# Exploring a minibinder's interface with a DUF3846 protein

Our target is a DUF3846 domain-containing protein from Pseudomonadota: MADRVSVSITIGGNLPADQVPKLIELANASGLTLEWEGEALSDDDIKSGEHLRMRAHDVTIGDVDEIEEFCCINDLPFVCWTDGSAGSFNPETIIWVGEGPRHSFNATDDGKTLISEEEARELGSYEAILKHFALGSFEPPVLTIIPTNS

Our starting minibinder has 91 residues: MEGLSEEEKIRRGREELRRKARMGVVPGLSPEDAAFLVDFVDRYERDPSSVSEEDRERAIRLARRMLRSPRVMRNPELRFLAKYLLSQLEQ

Predicted structure:
Amino acid sequence: MADRVSVSITIGGNLPADQVPKLIELANASGLTLEWEGEALSDDDIKSGEHLRMRAHDVTIGDVDEIEEFCCINDLPFVCWTDGSAGSFNPETIIWVGEGPRHSFNATDDGKTLISEEEARELGSYEAILKHFALGSFEPPVLTIIPTNS
Amino acid sequence: MEGLSEEEKIRRGREELRRKARMGVVPGLSPEDAAFLVDFVDRYERDPSSVSEEDRERAIRLARRMLRSPRVMRNPELRFLAKYLLSQLEQ
Repeated sequence: MADRVSVSITIGGNLPADQVPKLIELANASGLTLEWEGEALSDDDIKSGEHLRMRAHDVTIGDVDEIEEFCCINDLPFVCWTDGSAGSFNPETIIWVGEGPRHSFNATDDGKTLISEEEARELGSYEAILKHFALGSFEPPVLTIIPTNS
Repeated sequence: MEGLSEEEKIRRGREELRRKARMGVVPGLSPEDAAFLVDFVDRYERDPSSVSEEDRERAIRLARRMLRSPRVMRNPELRFLAKYLLSQLEQ
């Protein structure tokens, strides 16, 4: 069974208008809201030209996976922060820049990228370490809702 | 996972690893590392002596990396598999 966890996700890029209902459906099914412990999303909450940030305290990882897959299918870059367990493991961000593989980073409670000595050794150079931190600080663009008849 | 035998937990862990790897989203691992680990687990199950020391060491590192991921730790099948691999390979 999957445990429940606090999650914060930022989604950007060009969202076809006919996909907005599906995004709302997935977000509401997982309990994601615009504010911590906020109300369920409606059509008015998804606005073109703004960053879309959603969060929830009590989400299963399976529900998060579905939203991330939706983003990949629709070419929507995202950053998803998943809380850790103090004394055991750090929070994690999953980052997708809109192409290629997803990337995973250890993170602080406020989303800053961490690197272990083992990871630094495996990256193998200062340049590679800087690229790692640059990717870990990726911020998705604003969300733009586009007509689906184009 | 409650109520399942250890062998059943291991089988579920392997199935979950394969599923996540096919989706390109094994938490904590690159796609290349995930593909390696899937192949390693299959080879190790068939014949533990068929894996090189280098591959064994790489699998240990990947299992440790998985266990630092909240998504793995909150996925009972993947968590159990990663812990199982370490118990087998670090002996």

The site is rich in acid. The target presents Asp65 and Glu68 on one helix, Glu118 and Glu122 on another, and Glu92 on a strand, alongside the nonpolar Ile61, Phe89 and Ile94.

All structures and outcomes here are computed rather than measured, and real binding may differ. Each candidate is built on the best design so far, and replacements always refer to the binder.

## Arg65Pro

We begin in the binder's third helix, where Arg65 forms a salt bridge with target Glu122. The binder with Arg65Pro is predicted to be a far weaker hit than the starting design. It has no reliable placement on the target. Proline removes the charge and tends to break helices, and either effect could be responsible. We keep arginine.

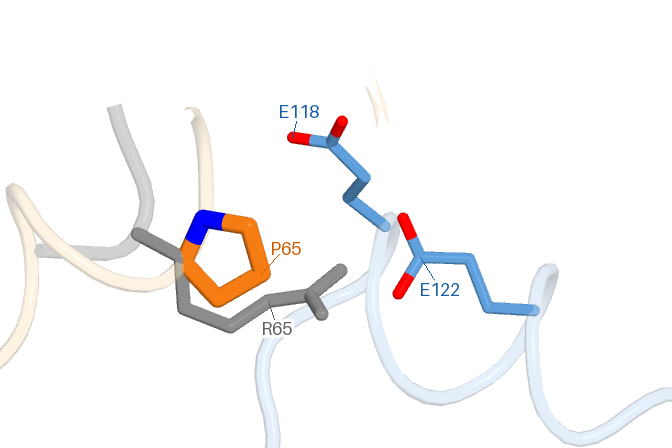
Arg65Pro, with the old side chain in gray, the new one in orange, and target Glu118 and Glu122 in blue. Dashes in these pictures mark polar contacts in a single prediction; the text goes by what most predictions agree on, which may be fewer bonds.

## Val26Asp/Ser69Arg

Both positions lie in loops. Val26 has no consistent target partner, while Ser69 hydrogen-bonds to target Glu92. This variant is expected to bind far worse, and we drop it. Its position on the target becomes uncertain. Arginine may crowd the space serine fits, or aspartate may be unwelcome near an acidic surface, but we cannot separate the two.

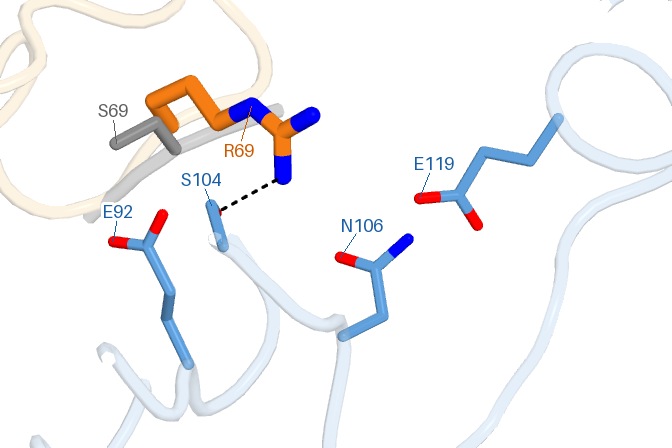
Ser69Arg, with target Glu92, Ser104, Asn106 and Glu119.

## Pro70Gln

Pro70, in the fourth helix, rests against target Asp83, Phe89, Pro91 and Glu92. With Pro70Gln in place, the binder is predicted to underperform the best design so far. Glutamine still touches Phe89 and makes hydrogen bonds to target Thr82, Asp83, Asn90 and Glu92. Meanwhile, binder Arg74 gains contact with target Ile61 but loses its bonds to the backbone of Asp83 and Gly84. The new bonds may not repay the loss of proline's rigid fit, so proline stays.

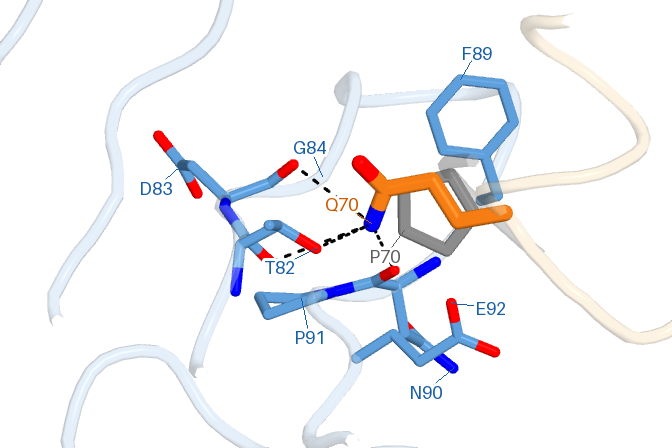
Pro70Gln, with target residues including Thr82, Asp83, Phe89, Asn90 and Glu92.

## Arg65Ile/Arg74Asn

Arg65, remember, pairs with target Glu122. Arg74, in the fourth helix, touches target Asp3, Val5 and Phe89 and bonds to the backbone of Asp83 and Gly84. The short version: much worse predicted binding. No dependable complex emerges, and we keep neither replacement. Losing two positive charges against an acidic site could explain it, as could asparagine's shorter reach.

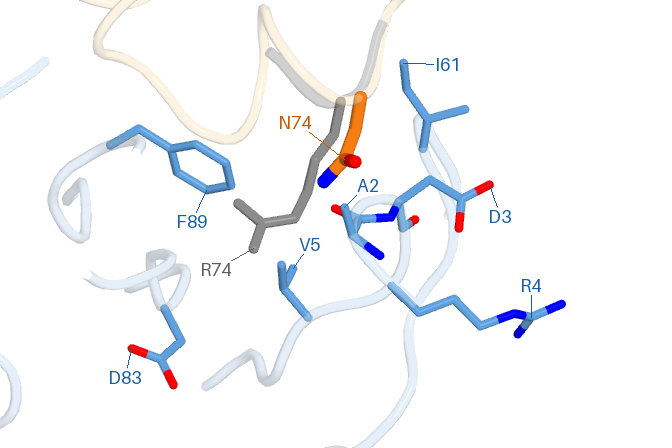
Arg74Asn, with target residues including Asp3, Val5, Ile61, Asp83 and Phe89.

## Pro76Ile

Pro76 sits in the fifth helix, without lasting target contact. With Pro76Ile, the binder's modelled grip is worse, so we retain proline. Isoleucine finds no partner either, leaving the contacts unable to explain the loss. Perhaps proline helps set the local backbone shape.

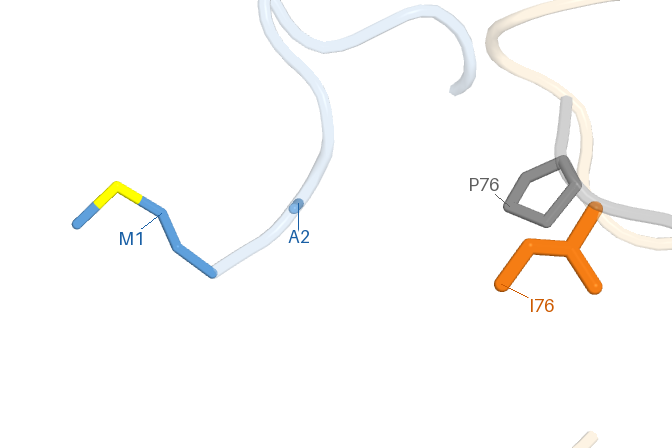
Pro76Ile, with target Met1 and Ala2.

## Ser50Gly/Glu57Arg

Ser50 lies in a loop and Glu57 in the third helix, and neither engages the target. The prediction flags this pair as a possible draw for affinity. The new residues also stay out of contact, suggesting that extra positive charge does little without a partner. We carry neither forward.

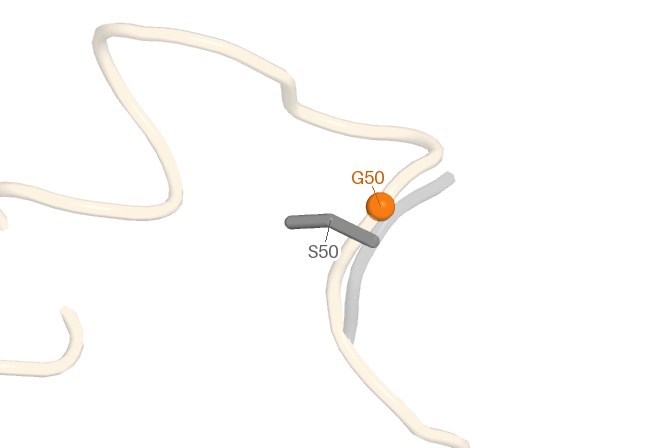
Ser50Gly, with no target residue near enough to draw.

## Arg68Thr

Arg68, in the third helix, makes a salt bridge with target Glu118. The binder with Arg68Thr is predicted to be a comparable hit to the best design so far. Threonine only grazes target Phe89, Asn90 and Asn106. Binder Arg61 now leans on target Glu118, and binder Arg74 trades its bond to target Gly84 for contact with Ile61. This salt bridge seems dispensable, but with no gain, the starting design stands.

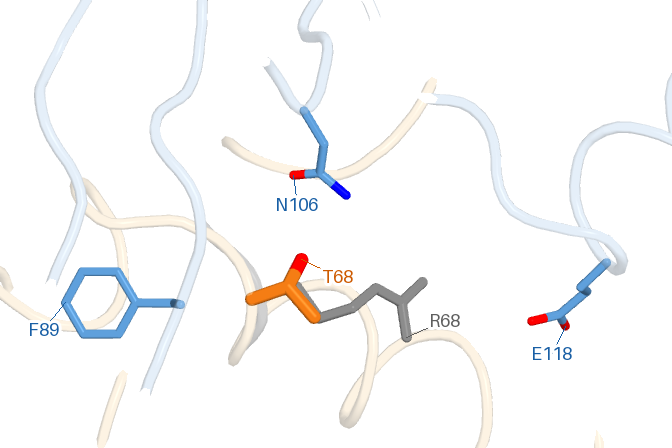
Arg68Thr, with target Phe89, Asn106 and Glu118.

## Arg71Trp/Pro76Glu

Arg71, in the fourth helix, lies against target Ile61 and Ile94 and forms salt bridges with Asp65 and Glu68. Binder Pro76 has no regular partner. This variant is expected to bind far worse, and we discard it. We get no trustworthy binding arrangement. Tryptophan cannot make those salt bridges, which is a plausible cause, though replacing Pro76 can be costly by itself.

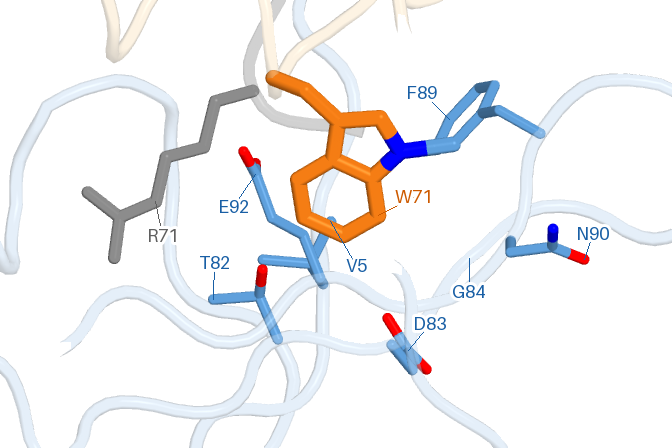
Arg71Trp, with target residues including Thr82, Asp83, Phe89 and Glu92.

## Met73Ile

Met73, also in the fourth helix, touches target Phe89. With Met73Ile in place, the binder is predicted to outperform the best design so far. Isoleucine meets the same ring, while binder Arg74 loses its bond to target Gly84. With no new partner involved, we might infer that the stiffer, branched side chain fits Phe89 better. We carry Met73Ile forward.

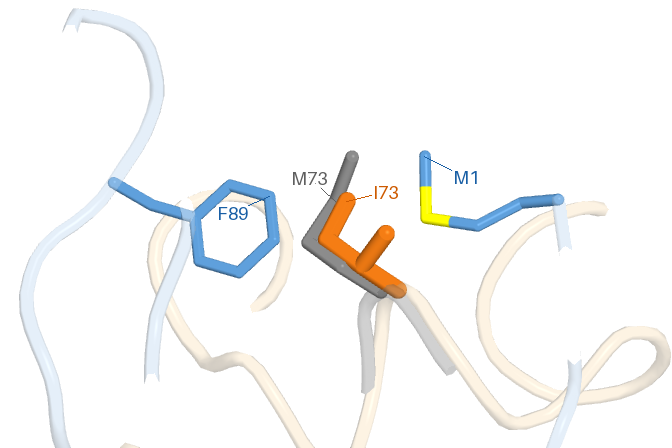
Met73Ile, with target Met1 and Phe89.

## Ile10Val/Arg74Phe

Ile10, in the first helix, is off the interface. Arg74 currently touches target Val5, Ile61 and Phe89 and bonds to the backbone of Asp83. The short version: much better predicted binding.

Phe74 nestles against target Met1, Ala2, Asp3, Ile61 and Phe89, while binder Val10 stays out of contact. Binder Arg68 gains a backbone-to-backbone hydrogen bond with target Asn90, although binder Val25 and Pro70 lose touch with target Ile94 and Pro91, respectively. An aromatic ring covering a largely nonpolar patch is the likeliest explanation, but neither replacement is tested alone. Both join the best design so far.

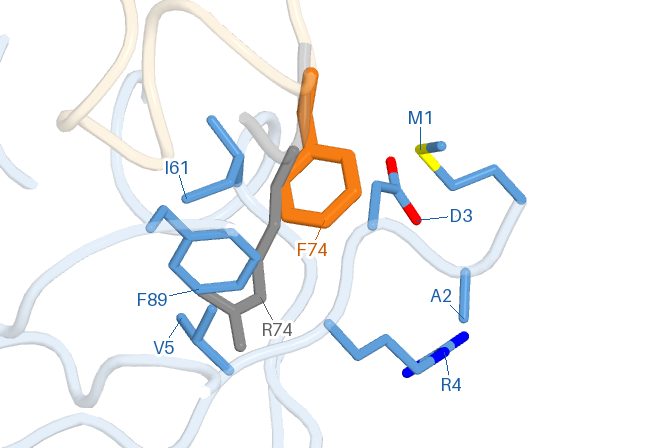
Arg74Phe, with target residues including Met1, Ala2, Asp3, Ile61 and Phe89.

## Glu6Arg

Glu6, in the first helix, has no stable target contact. With Glu6Arg, the modelled grip is about the same. Arginine finds no partner either, so the charge reversal is presumably too remote to matter. We keep glutamate.

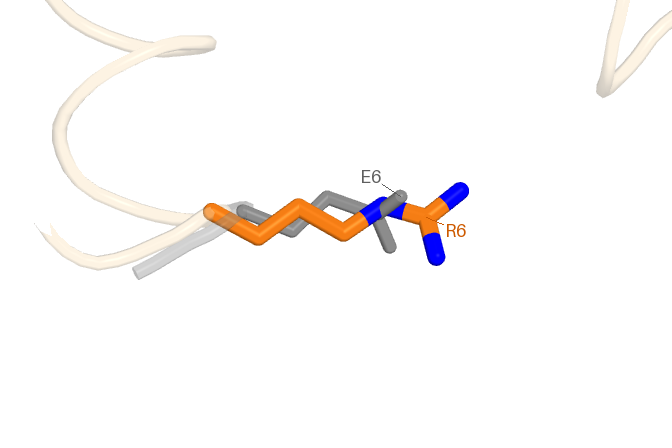
Glu6Arg, with no target residue within drawing range.

## Pro31Ala

Pro31, in the second helix, sits against target Pro101 and His103. The flag on Pro31Ala: possibly no change in computed affinity. Alanine keeps the Pro101 contact and gives up His103, which suggests that the latter contributes little. Proline stays.

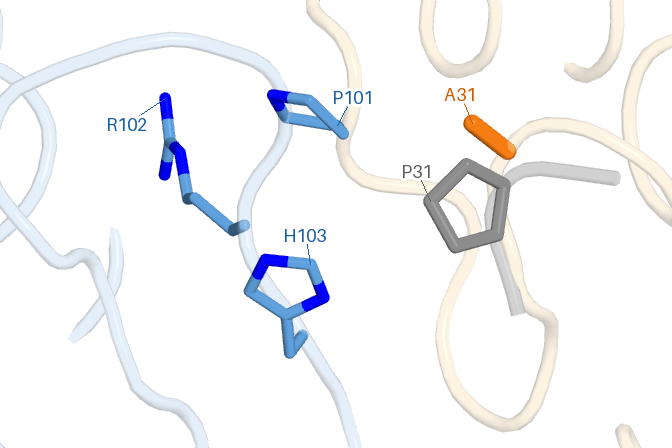
Pro31Ala, with target Pro101, Arg102 and His103.

## Arg61Asn

Arg61, in the third helix, lies along target Glu118 and forms salt bridges with both Glu118 and Glu122. The binder with Arg61Asn is predicted to be a weaker hit than the best design so far. Asparagine still touches Glu118 and hydrogen-bonds to it, but both salt bridges disappear. Spanning these acids seems to take length and charge, so we keep arginine.

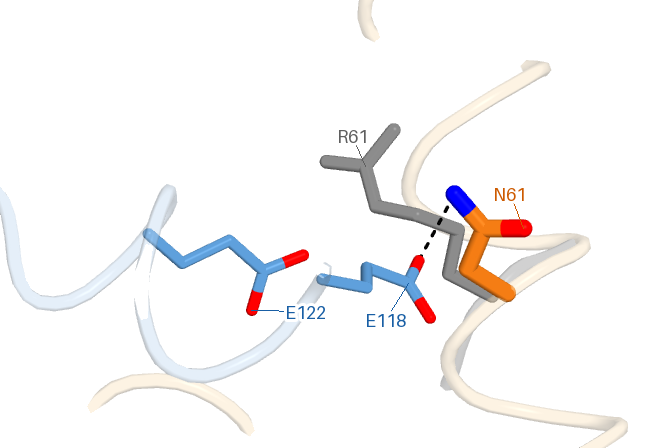
Arg61Asn, with target Glu118 and Glu122.

## Val26Ala

In the current design, loop residue Val26 just brushes target Ser104. The Val26Ala variant is expected to bind worse. Alanine makes no consistent contact, but so faint a touch hardly explains the loss. Valine may instead support the loop's shape, and we retain it.

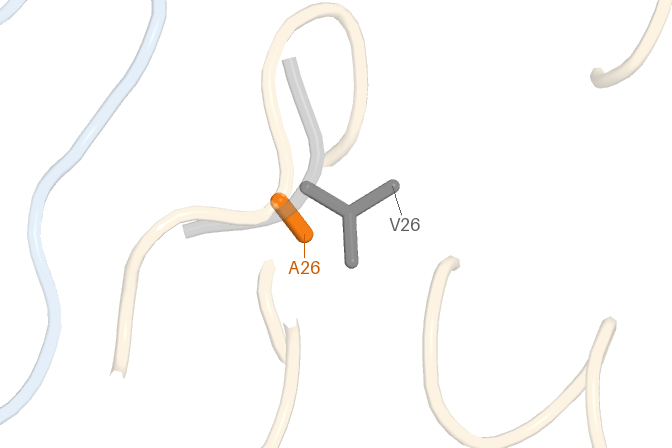
Val26Ala, with no target residue close enough to show.

## Pro27Val

Next door, Pro27 lightly touches target Glu92 and Ser104. With Pro27Val in place, the binder is predicted to underperform the best design so far. Val27 loses those contacts, and binder Val26 now meets target Arg102, His103 and Ser104. Binder Gly28 loses its backbone hydrogen bonds to target Glu92 and Ser104, and binder Pro31 leaves target His103. Proline probably holds the loop in position for those bonds, and it stays.

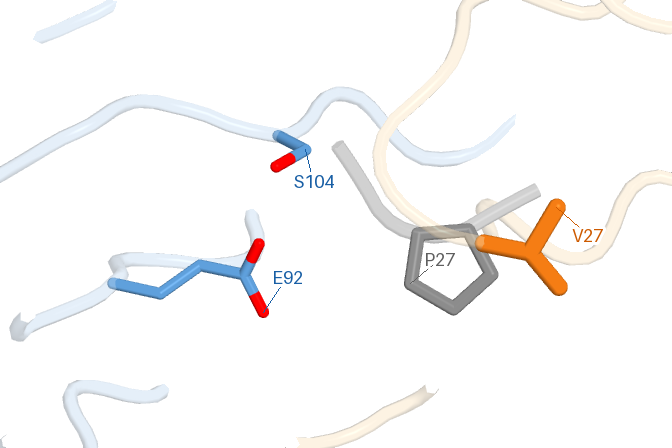
Pro27Val, with target Glu92 and Ser104.

## Ala34Gly

Ala34, in the second helix, has no persistent target contact. The short version for Ala34Gly: better predicted binding. Glycine has no partner either, so the contacts offer no explanation. A small adjustment of the helix is conceivable. We keep the replacement.

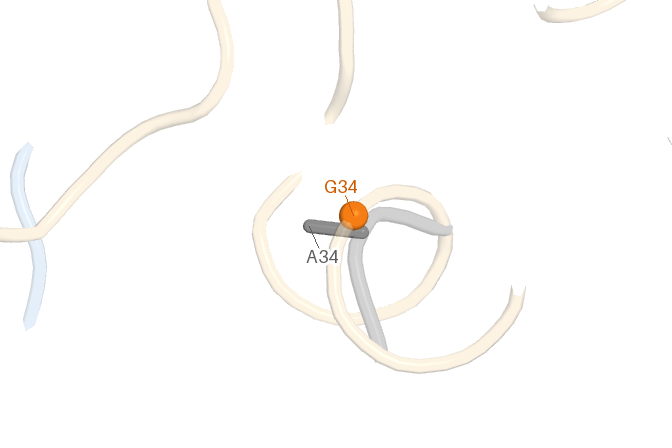
Ala34Gly, with no target residue near enough to appear.

## Ile10Val/Ala34Gly/Met73Ile/Arg74Phe

The best design overall carries these four replacements: MEGLSEEEKVRRGREELRRKARMGVVPGLSPEDGAFLVDFVDRYERDPSSVSEEDRERAIRLARRMLRSPRVIFNPELRFLAKYLLSQLEQ

It is predicted to bind far better than the starting design, and its interface is modelled with confidence.

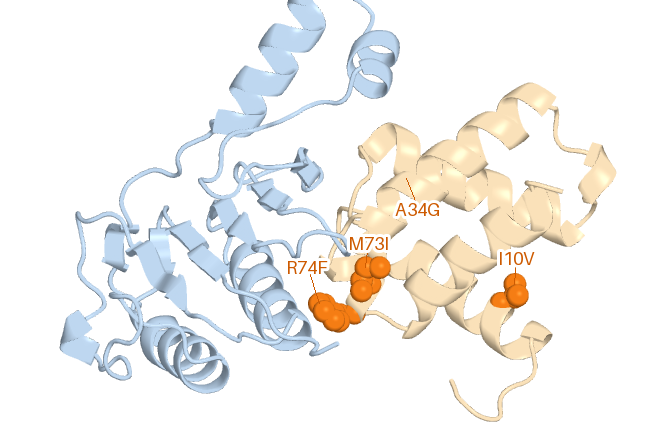
The whole final complex, with the target in pale blue, the binder in pale orange and the side chains that differ from the start as orange spheres.

## What this target wants from a binder

The predictions favor nonpolar side chains around target Phe89: proline at binder position 70, isoleucine at 73 and phenylalanine at 74, which also reaches target Ile61. The evidence for Phe74 is shared with Val10. Gly34 is favored too, for unclear reasons.

Around this patch, they favor long, positive side chains that reach the target's acids. Binder Arg61 and Arg65 pair with target Glu118 and Glu122, and binder Arg71 with target Asp65, Glu68 and Glu92. Binder Ser69 and the Gly28 backbone add hydrogen bonds to target Glu92.

They argue against proline at binder position 65, trimming Arg61 or Val26, and the replacements tried for prolines 27, 70 and 76. Positive charge away from the interface brings no predicted gain, and extra hydrogen bonds need not make a better design.